Changing a minibinder against bacterial NusG

The target was NusG, a bacterial transcription termination and antitermination protein. The site lay across two of its helices and the strands and loops beside them, a surface that mixed aromatic and charged side chains. The binder was an 80-residue miniprotein.

Target sequence: MELISLNGHAWYAVYTQVNFEKRVAASLQAQGFEVFLPLMKGWDRRRGVLLWKPAFPRYLFVHCRLTPAEWRAVQKTRGVVEFVGMERPCPIPDEEIRSVWLTLNGTQGEVEGHPLLKVGDRVEVVAGPLKGVVGYLLEIGKQHRLVVGVELLGRAVSATVDAKMVRPCPF

Starting binder: MSKHKQVGLAETEMEQNGKKFLLSIRKFVDEDDPENPFYFSNVRPLDGSTDEETIRIIELMSDIAARNPPELFEKIKEEQ

The two are predicted to dock like this:
């Protein structure tokens, strides 16, 4: 029996110290890890400017096989607290990672951070700059607001789309 | 486990303030939606840059990549 998929790369969430997301991302990239740090545009009160801020405060994602050596290297990185997961690191579904990327790319980082709320109708964006995004309906009106998140983290981002660009996607 | 399939890699070196960095953009497709690729970029220092120096490049890449990731990927791929 060959279980190639069990030995393949997956996305894992890494929990960081407060305000260490960019530093951890830089350190992991310097070590050769493939990293996704979702960034959104935000007002920085301390600097008084608009800059890129973590869309998921205290979290970033690493794409790896998670060998013992990889686990140790990430864990030793300054600013890393732990991999996310109860007893062991829990992989993040590819669909969630892709939807986060599509949301941020399609809005050029102009999104709002949200806690993941109770599930409404699951929808898919079928046209426009967010085409292909699957999310949950947060508000209904002239424009819909979608929530796209990482369920394990209980965190999400939201974006507004034209109501006519969205269809139900119950599965 | 992963449904992402890497279908391309574009890499180029850049220099900022006398320090060199390897910029990598990986192109992925979802097997269920291969017509909508997505792209992850990474920055690796090549000559011992500090984390702060690397963060500045990550932020620069966020500005550049936000405009048109497919175009950036193809431009870098042509440069090798």
């Amino acid at each position: 029996m060959e279980l190639i998929s069990l030995n393949g790369h997956a996305w894992y969430a890494v929990y960081t110290q407060v305000n260490f997301e960019k530093r951890v991302a830089a350190s992991l990239q310097a070590q050769g890890f493939e990293v996704f740090l979702p960034l959104m545009k935000g007002w920085d009160r301390r600097r008084g400017v608009l800059l890129w801020k973590p869309a998921f405060p205290r979290y970033l994602f690493v794409h790896c096989r998670l060998t013992p050596a990889e686990w140790r290297a990430v864990q030793k990185t300054r600013g890393v607290v732990e991999f996310v997961g109860m007893e062991r690191p829990c992989p993040i579904p590819d669909e969630e990672i892709r939807s986060v990327w599509l949301t941020l790319n399609g809005t050029q980082g102009e999104v709002e951070g949200h806690p993941l709320l109770k599930v409404g109708d699951r929808v898919e964006v079928v046209a426009g700059p967010l085409k292909g995004v699957v999310g949950y309906l947060l508000e209904i009106g002239k424009q819909h607001r979608l929530v796209v998140g990482v369920e394990l983290l209980g965190r999400a981002v939201s974006a507004t789309v034209d109501a006519k660009m969205v269809r139900p996607c119950p599965f | 486990m992963s449904k992402h399939k890497q279908v391309g890699l574009a890499e180029t070196e850049m220099e900022q303030n006398g320090k060199k960095f390897l910029l990598s953009i990986r192109k992925f497709v979802d097997e269920d939606d291969p017509e909508n690729p997505f792209y992850f970029s990474n920055v690796r220092p090549l000559d011992g840059s500090t984390d702060e120096e690397t963060i500045r490049i990550i932020e620069l890449m966020s500005d550049i990549a936000a405009r048109n990731p497919p175009e950036l990927f193809e431009k870098i791929k042509e440069e090798q």

In the starting model, the binder's third strand lay against the target, with Phe40 among target Trp11, Phe36, Ile97 and Trp101. Its first helix ran past target Lys22, Arg23 and Ala26 toward Trp52. All structures, and every verdict on whether binding rose, fell or held, came from computation rather than measurement. Each mutant carried one change to the binder and was compared with the reference, the best design up to that point.

Mutant 1. Asp63→Glu lengthened an acidic side chain in the binder's first helix, where the aspartate hydrogen-bonded to target Trp52 and packed against it. Computed binding stayed about the same. Glutamate kept the hydrogen bond but not the packing, which suggested that the carboxylate mattered more than its exact reach. The starting design remained the reference.

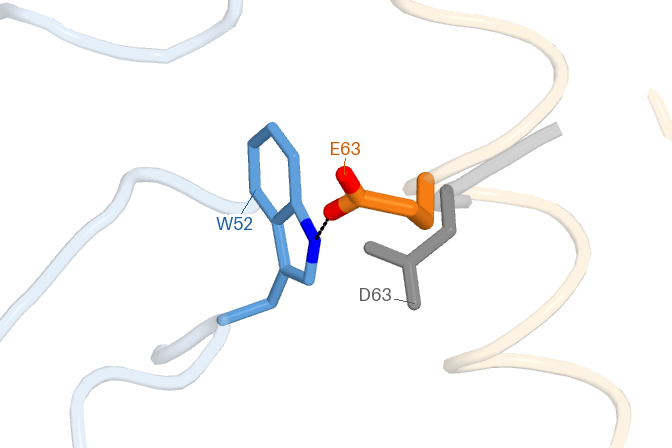
Asp63→Glu beside target Trp52, with the old side chain in gray, the new one in orange and the target in blue. The close-ups each come from a single predicted structure, whose polar contacts are dashed; some don't hold up in repeat predictions, and the text doesn't count them.

Mutant 2. Asp30→Glu altered a residue of the second strand that rested against target Arg98. Predicted binding hardly moved, and the change was not kept. The longer side chain added a salt bridge to Arg98, but exposed ion pairs often gain little over the same groups surrounded by water, and that may have been the case here.

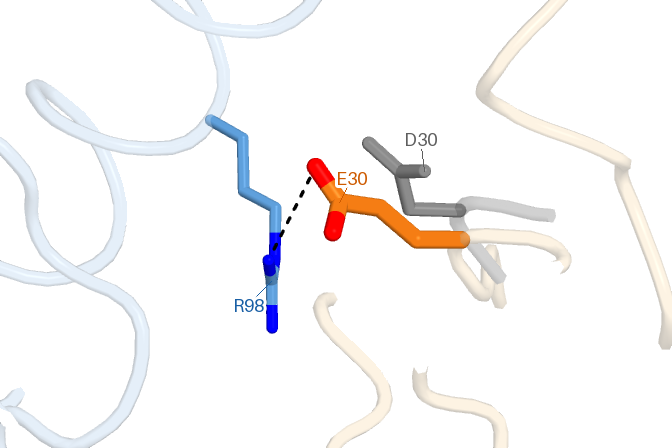
Asp30→Glu with target Arg98.

Mutant 3. Ala66→Glu replaced a small side chain in the first helix that packed against target Trp52. Computed binding went up, and this mutant became the reference. Glu66 still lay against the tryptophan and formed a salt bridge with target Lys41, as did binder Asp63, one turn away. The gain probably came from bringing negative charge to the lysine without giving up contact with the ring.

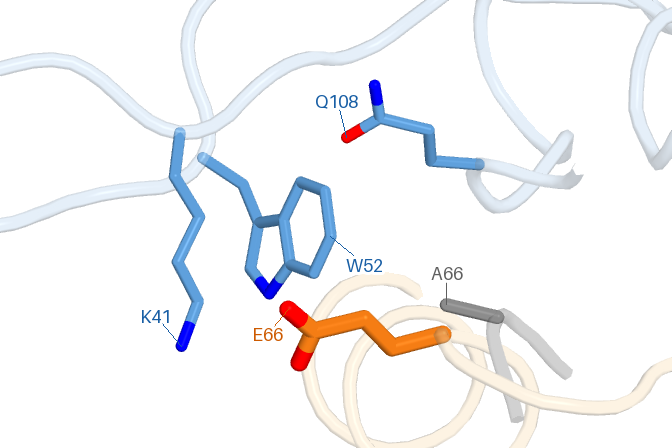
Ala66→Glu with target Lys41, Trp52 and Gln108.

Mutant 4. Asp63→Val put a branched hydrocarbon in place of the acid, which now paired with target Lys41 as well as hydrogen-bonding to and packing on Trp52. The mutant was expected to be a much weaker binder and was discarded. No reliable bound arrangement emerged, so its contacts could not be read. Valine can supply neither polar interaction and is poorly suited to helices, two plausible reasons why it differed from the tolerated glutamate.

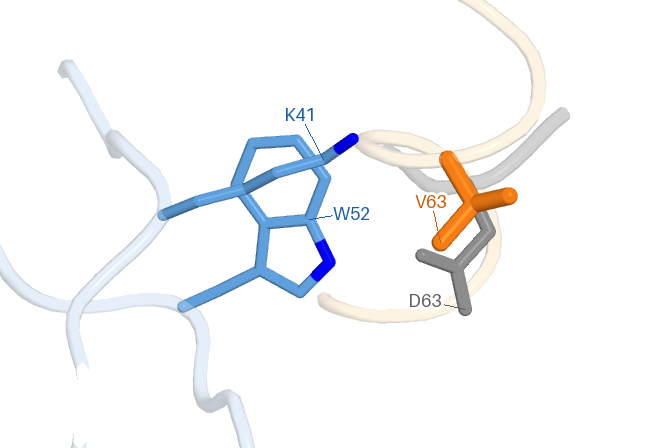
Asp63→Val with target Lys41 and Trp52.

Mutant 5. Tyr39→Arg changed a residue of the third strand that packed against target Trp101 and made a backbone hydrogen bond to it. Computed binding fell steeply, and the reference stood. The model could not place the binder on the target with confidence. A flexible, charged side chain may have been a poor substitute for a broad aromatic ring beside the tryptophan.

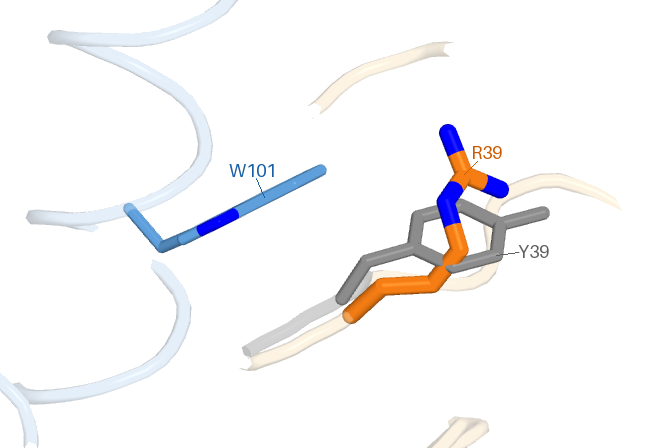
Tyr39→Arg with target Trp101.

Mutant 6. Leu60→Glu introduced an acid at a position in the first helix that had no lasting contact with the target. Computed binding rose sharply, and the mutant became the reference, carrying Glu66 with it. Glu60 made no steady contact either, but the binder settled into a shifted position. Binder Arg26 gained a salt bridge with target Glu34, Thr50 met target Ala30, and Ile55 moved from target Lys22 to Ala26. Binder Asp51 lost its hydrogen bond to target Ser27, and Thr54 left target Ala26. The benefit seemed to be indirect, and the contacts did not reveal why the change caused the shift.

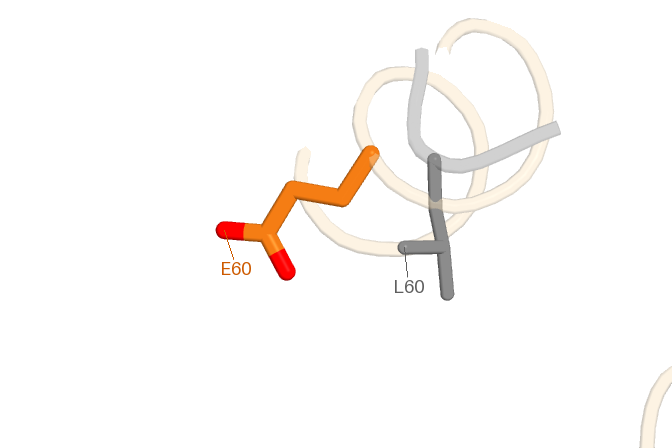
Leu60→Glu, with the earlier binder overlaid on the mutant's pose and no target residue near enough to draw.

Mutant 7. Glu59→Asp shortened an acid in the first helix that lay against target Lys22 and formed a salt bridge with Arg23. Predicted binding was essentially unchanged, so Glu59 stayed. The aspartate paired with Lys22 instead, while binder Ile55 lost touch with Arg23. Two adjacent basic residues apparently offered a partner to an acid of either length.

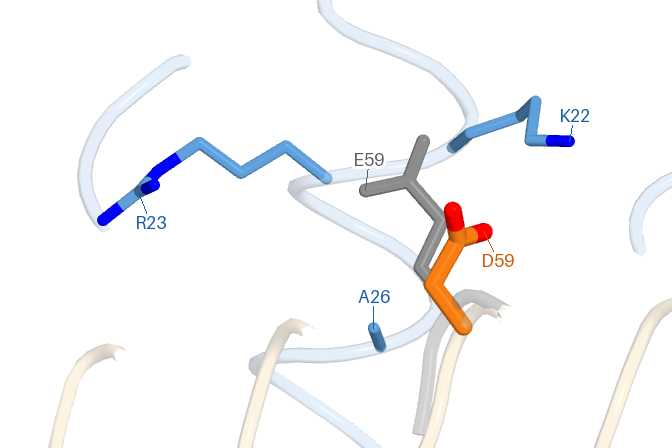
Glu59→Asp with target Lys22, Arg23 and Ala26.

Mutant 8. Tyr39→Ile exchanged the ring that lay against target Trp101 for a compact, branched side chain. A far weaker binder was predicted, and the tyrosine was retained. Isoleucine preserved both the packing and the backbone hydrogen bond, although the salt bridge from binder Arg26 to target Glu34 disappeared. These contacts did not readily explain so large a drop. Taken with the arginine mutant, the result suggested that the size or aromatic shape of tyrosine mattered, and that hydrophobicity alone was not enough.

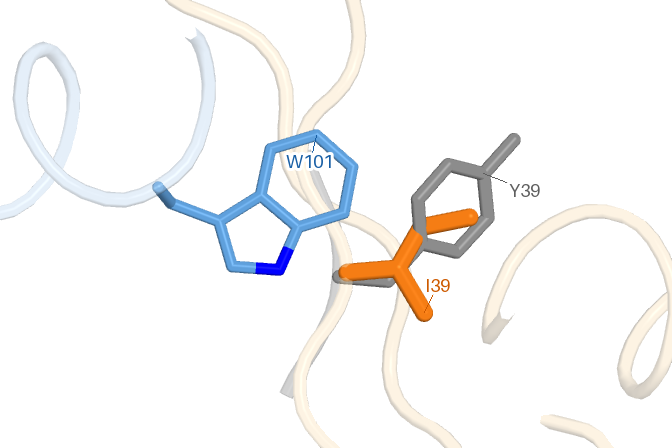
Tyr39→Ile with target Trp101.

Mutant 9. Asp63→Glu was tested in the shifted complex, where the aspartate formed a salt bridge with target Lys22. Computed binding held steady, and the reference was unaltered. Glutamate made the same salt bridge. The two acids had thus appeared interchangeable in two settings, consistent with a preference for charge over length.

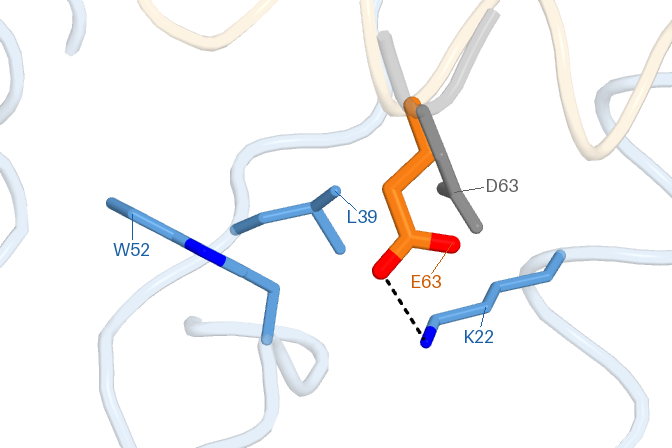
Asp63→Glu with target Lys22, Leu39 and Trp52.

Mutant 10. His4→Asn removed a ring from the first strand, where it packed against target Asp94 and Arg98. The mutant was expected to bind about as well as the reference and was not adopted. Asparagine only grazed those two residues, so close packing here probably contributed little.

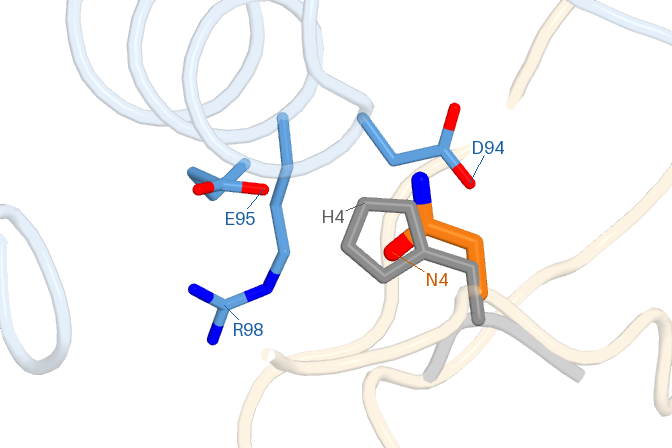
His4→Asn with target Asp94, Glu95 and Arg98.

Mutant 11. Ser41→Val affected a residue of the third strand that made only glancing contact with target Gln29 and Val35. Computed binding went neither up nor down appreciably, and serine was kept. Valine remained just as marginal, and binder Asn42 lost its packing against Gln29. Although valine generally suits strands, it seemed to find no surface to fill here.

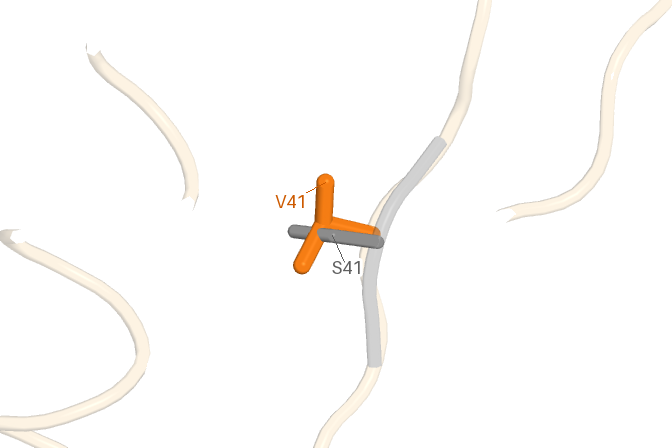
Ser41→Val, with no target residue close enough to be shown.

Mutant 12. Glu79→Leu replaced an acid near the end of the second helix that had no stable contact with the target. Predicted binding remained level, and the change was set aside. Leucine found no partner either, as might be expected of a terminal position outside the interface.

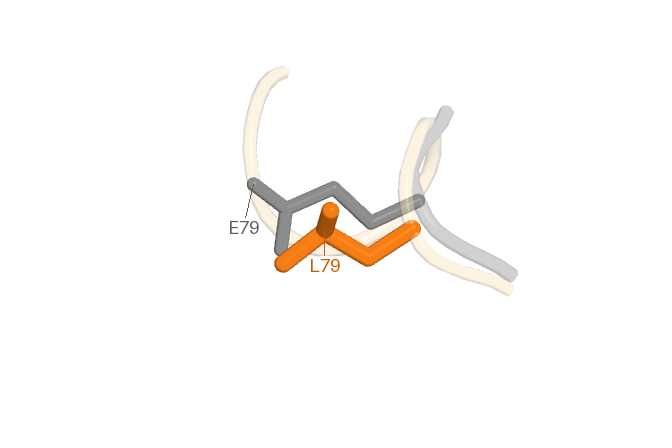
Glu79→Leu, with no target residue within drawing range.

Mutant 13. Arg56→Asp reversed a charge in the first helix, at a residue that made no persistent contact with the target. Computed binding was much as before, and the reference did not change. The aspartate did form a salt bridge with target Arg23. That arginine already had binder Glu59 as a partner in the reference, so another acid may have had little to add.

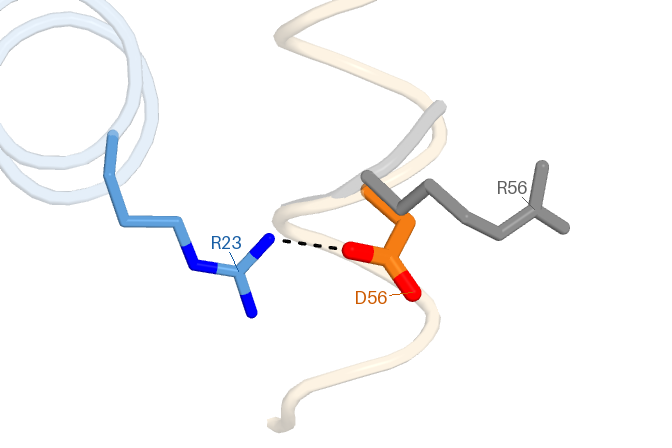
Arg56→Asp with target Arg23.

Mutant 14. Ile55→Leu moved the branch point of a side chain in the first helix that packed against target Arg23, Ala26 and Ser27. The expected strength of binding was similar, and isoleucine stayed. Leucine covered the same residues, while binder Glu59 gained packing against Arg23 and Thr50 lost it against target Ala30. This patch appeared to accept either hydrophobic shape.

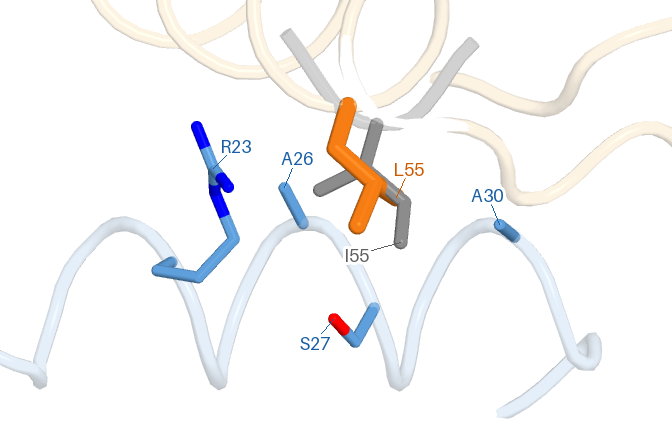
Ile55→Leu with target Arg23, Ala26, Ser27 and Ala30.

Mutant 15. Phe28→Met put a flexible side chain in place of a ring in the second strand that had no consistent contact with the target. Computed binding went up, making this mutant the reference. Methionine likewise had no steady partner on the target, but binder Asn42 now packed against target Glu34. The smaller side chain may have let the neighboring strand settle more closely, although the contacts alone did not establish this.

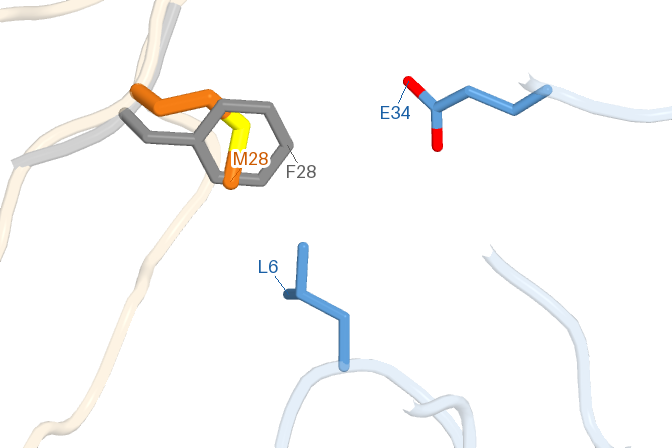
Phe28→Met with target Leu6 and Glu34.

Mutant 16. Asp30→Pro removed an acid from the second strand that rested against target Arg98 but also lay near the like charge of Glu95. Computed binding went down, and the aspartate was retained. Proline still packed on Arg98, and binder Asn36 gained a backbone hydrogen bond to that arginine. Since glutamate had been tolerated earlier, losing the negative charge beside Arg98, or constraining the strand with proline, may have outweighed any relief from repulsion.

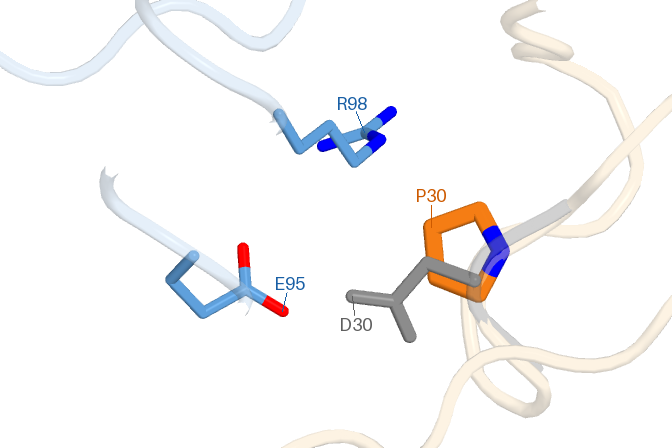
Asp30→Pro with target Glu95 and Arg98.

The best design was mutant 15, which combined Ala66→Glu, Leu60→Glu and Phe28→Met. It was predicted to bind far more strongly than the starting design, with a confidently modelled interface.

Final binder: MSKHKQVGLAETEMEQNGKKFLLSIRKMVDEDDPENPFYFSNVRPLDGSTDEETIRIIEEMSDIAERNPPELFEKIKEEQ

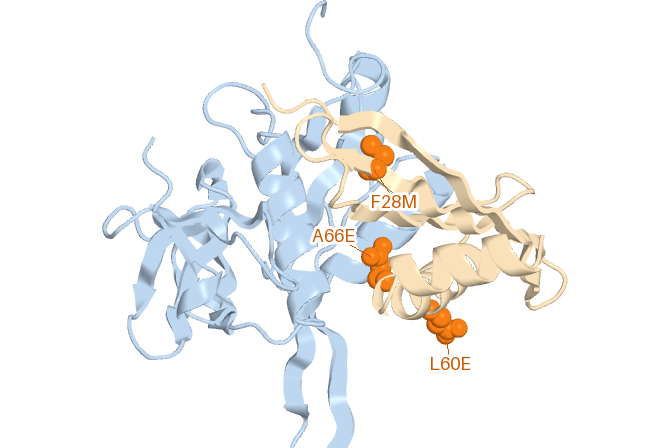
The final complex, with the target in pale blue, the binder in pale orange and the side chains that differ from the start as orange spheres.

The predictions favored an aromatic third strand on the binder. Phe40 lay among target Trp11, Phe36, Ile97 and Trp101, while Phe38 and Tyr39, along with Pro69 and Pro70 of the second helix, packed on Trp101. Of these, only Tyr39 was varied, and both arginine and isoleucine greatly lowered computed binding. Further along the strand, Asn42 hydrogen-bonded to the backbone of target Val35, and the backbone of Val43 to target Gln29.

On the first helix, the models favored hydrophobic side chains over the surface around target Ala26, supplied by Ile58 and by isoleucine or leucine at 55. Acids of either length at binder positions 59 and 63 suited target Lys22 and Arg23. Elsewhere, binder Asp33 paired with target Arg98, and binder Arg26 with target Glu34. Glu66 helped when it was introduced, although its contacts did not persist in the final model, and Glu60 and Met28 appeared to act indirectly. The predictions favored keeping all three, and avoiding valine at 63, proline at 30 and loss of the tyrosine at 39. An extra salt bridge alone, as at binder position 30 or 56, was not enough to raise computed binding.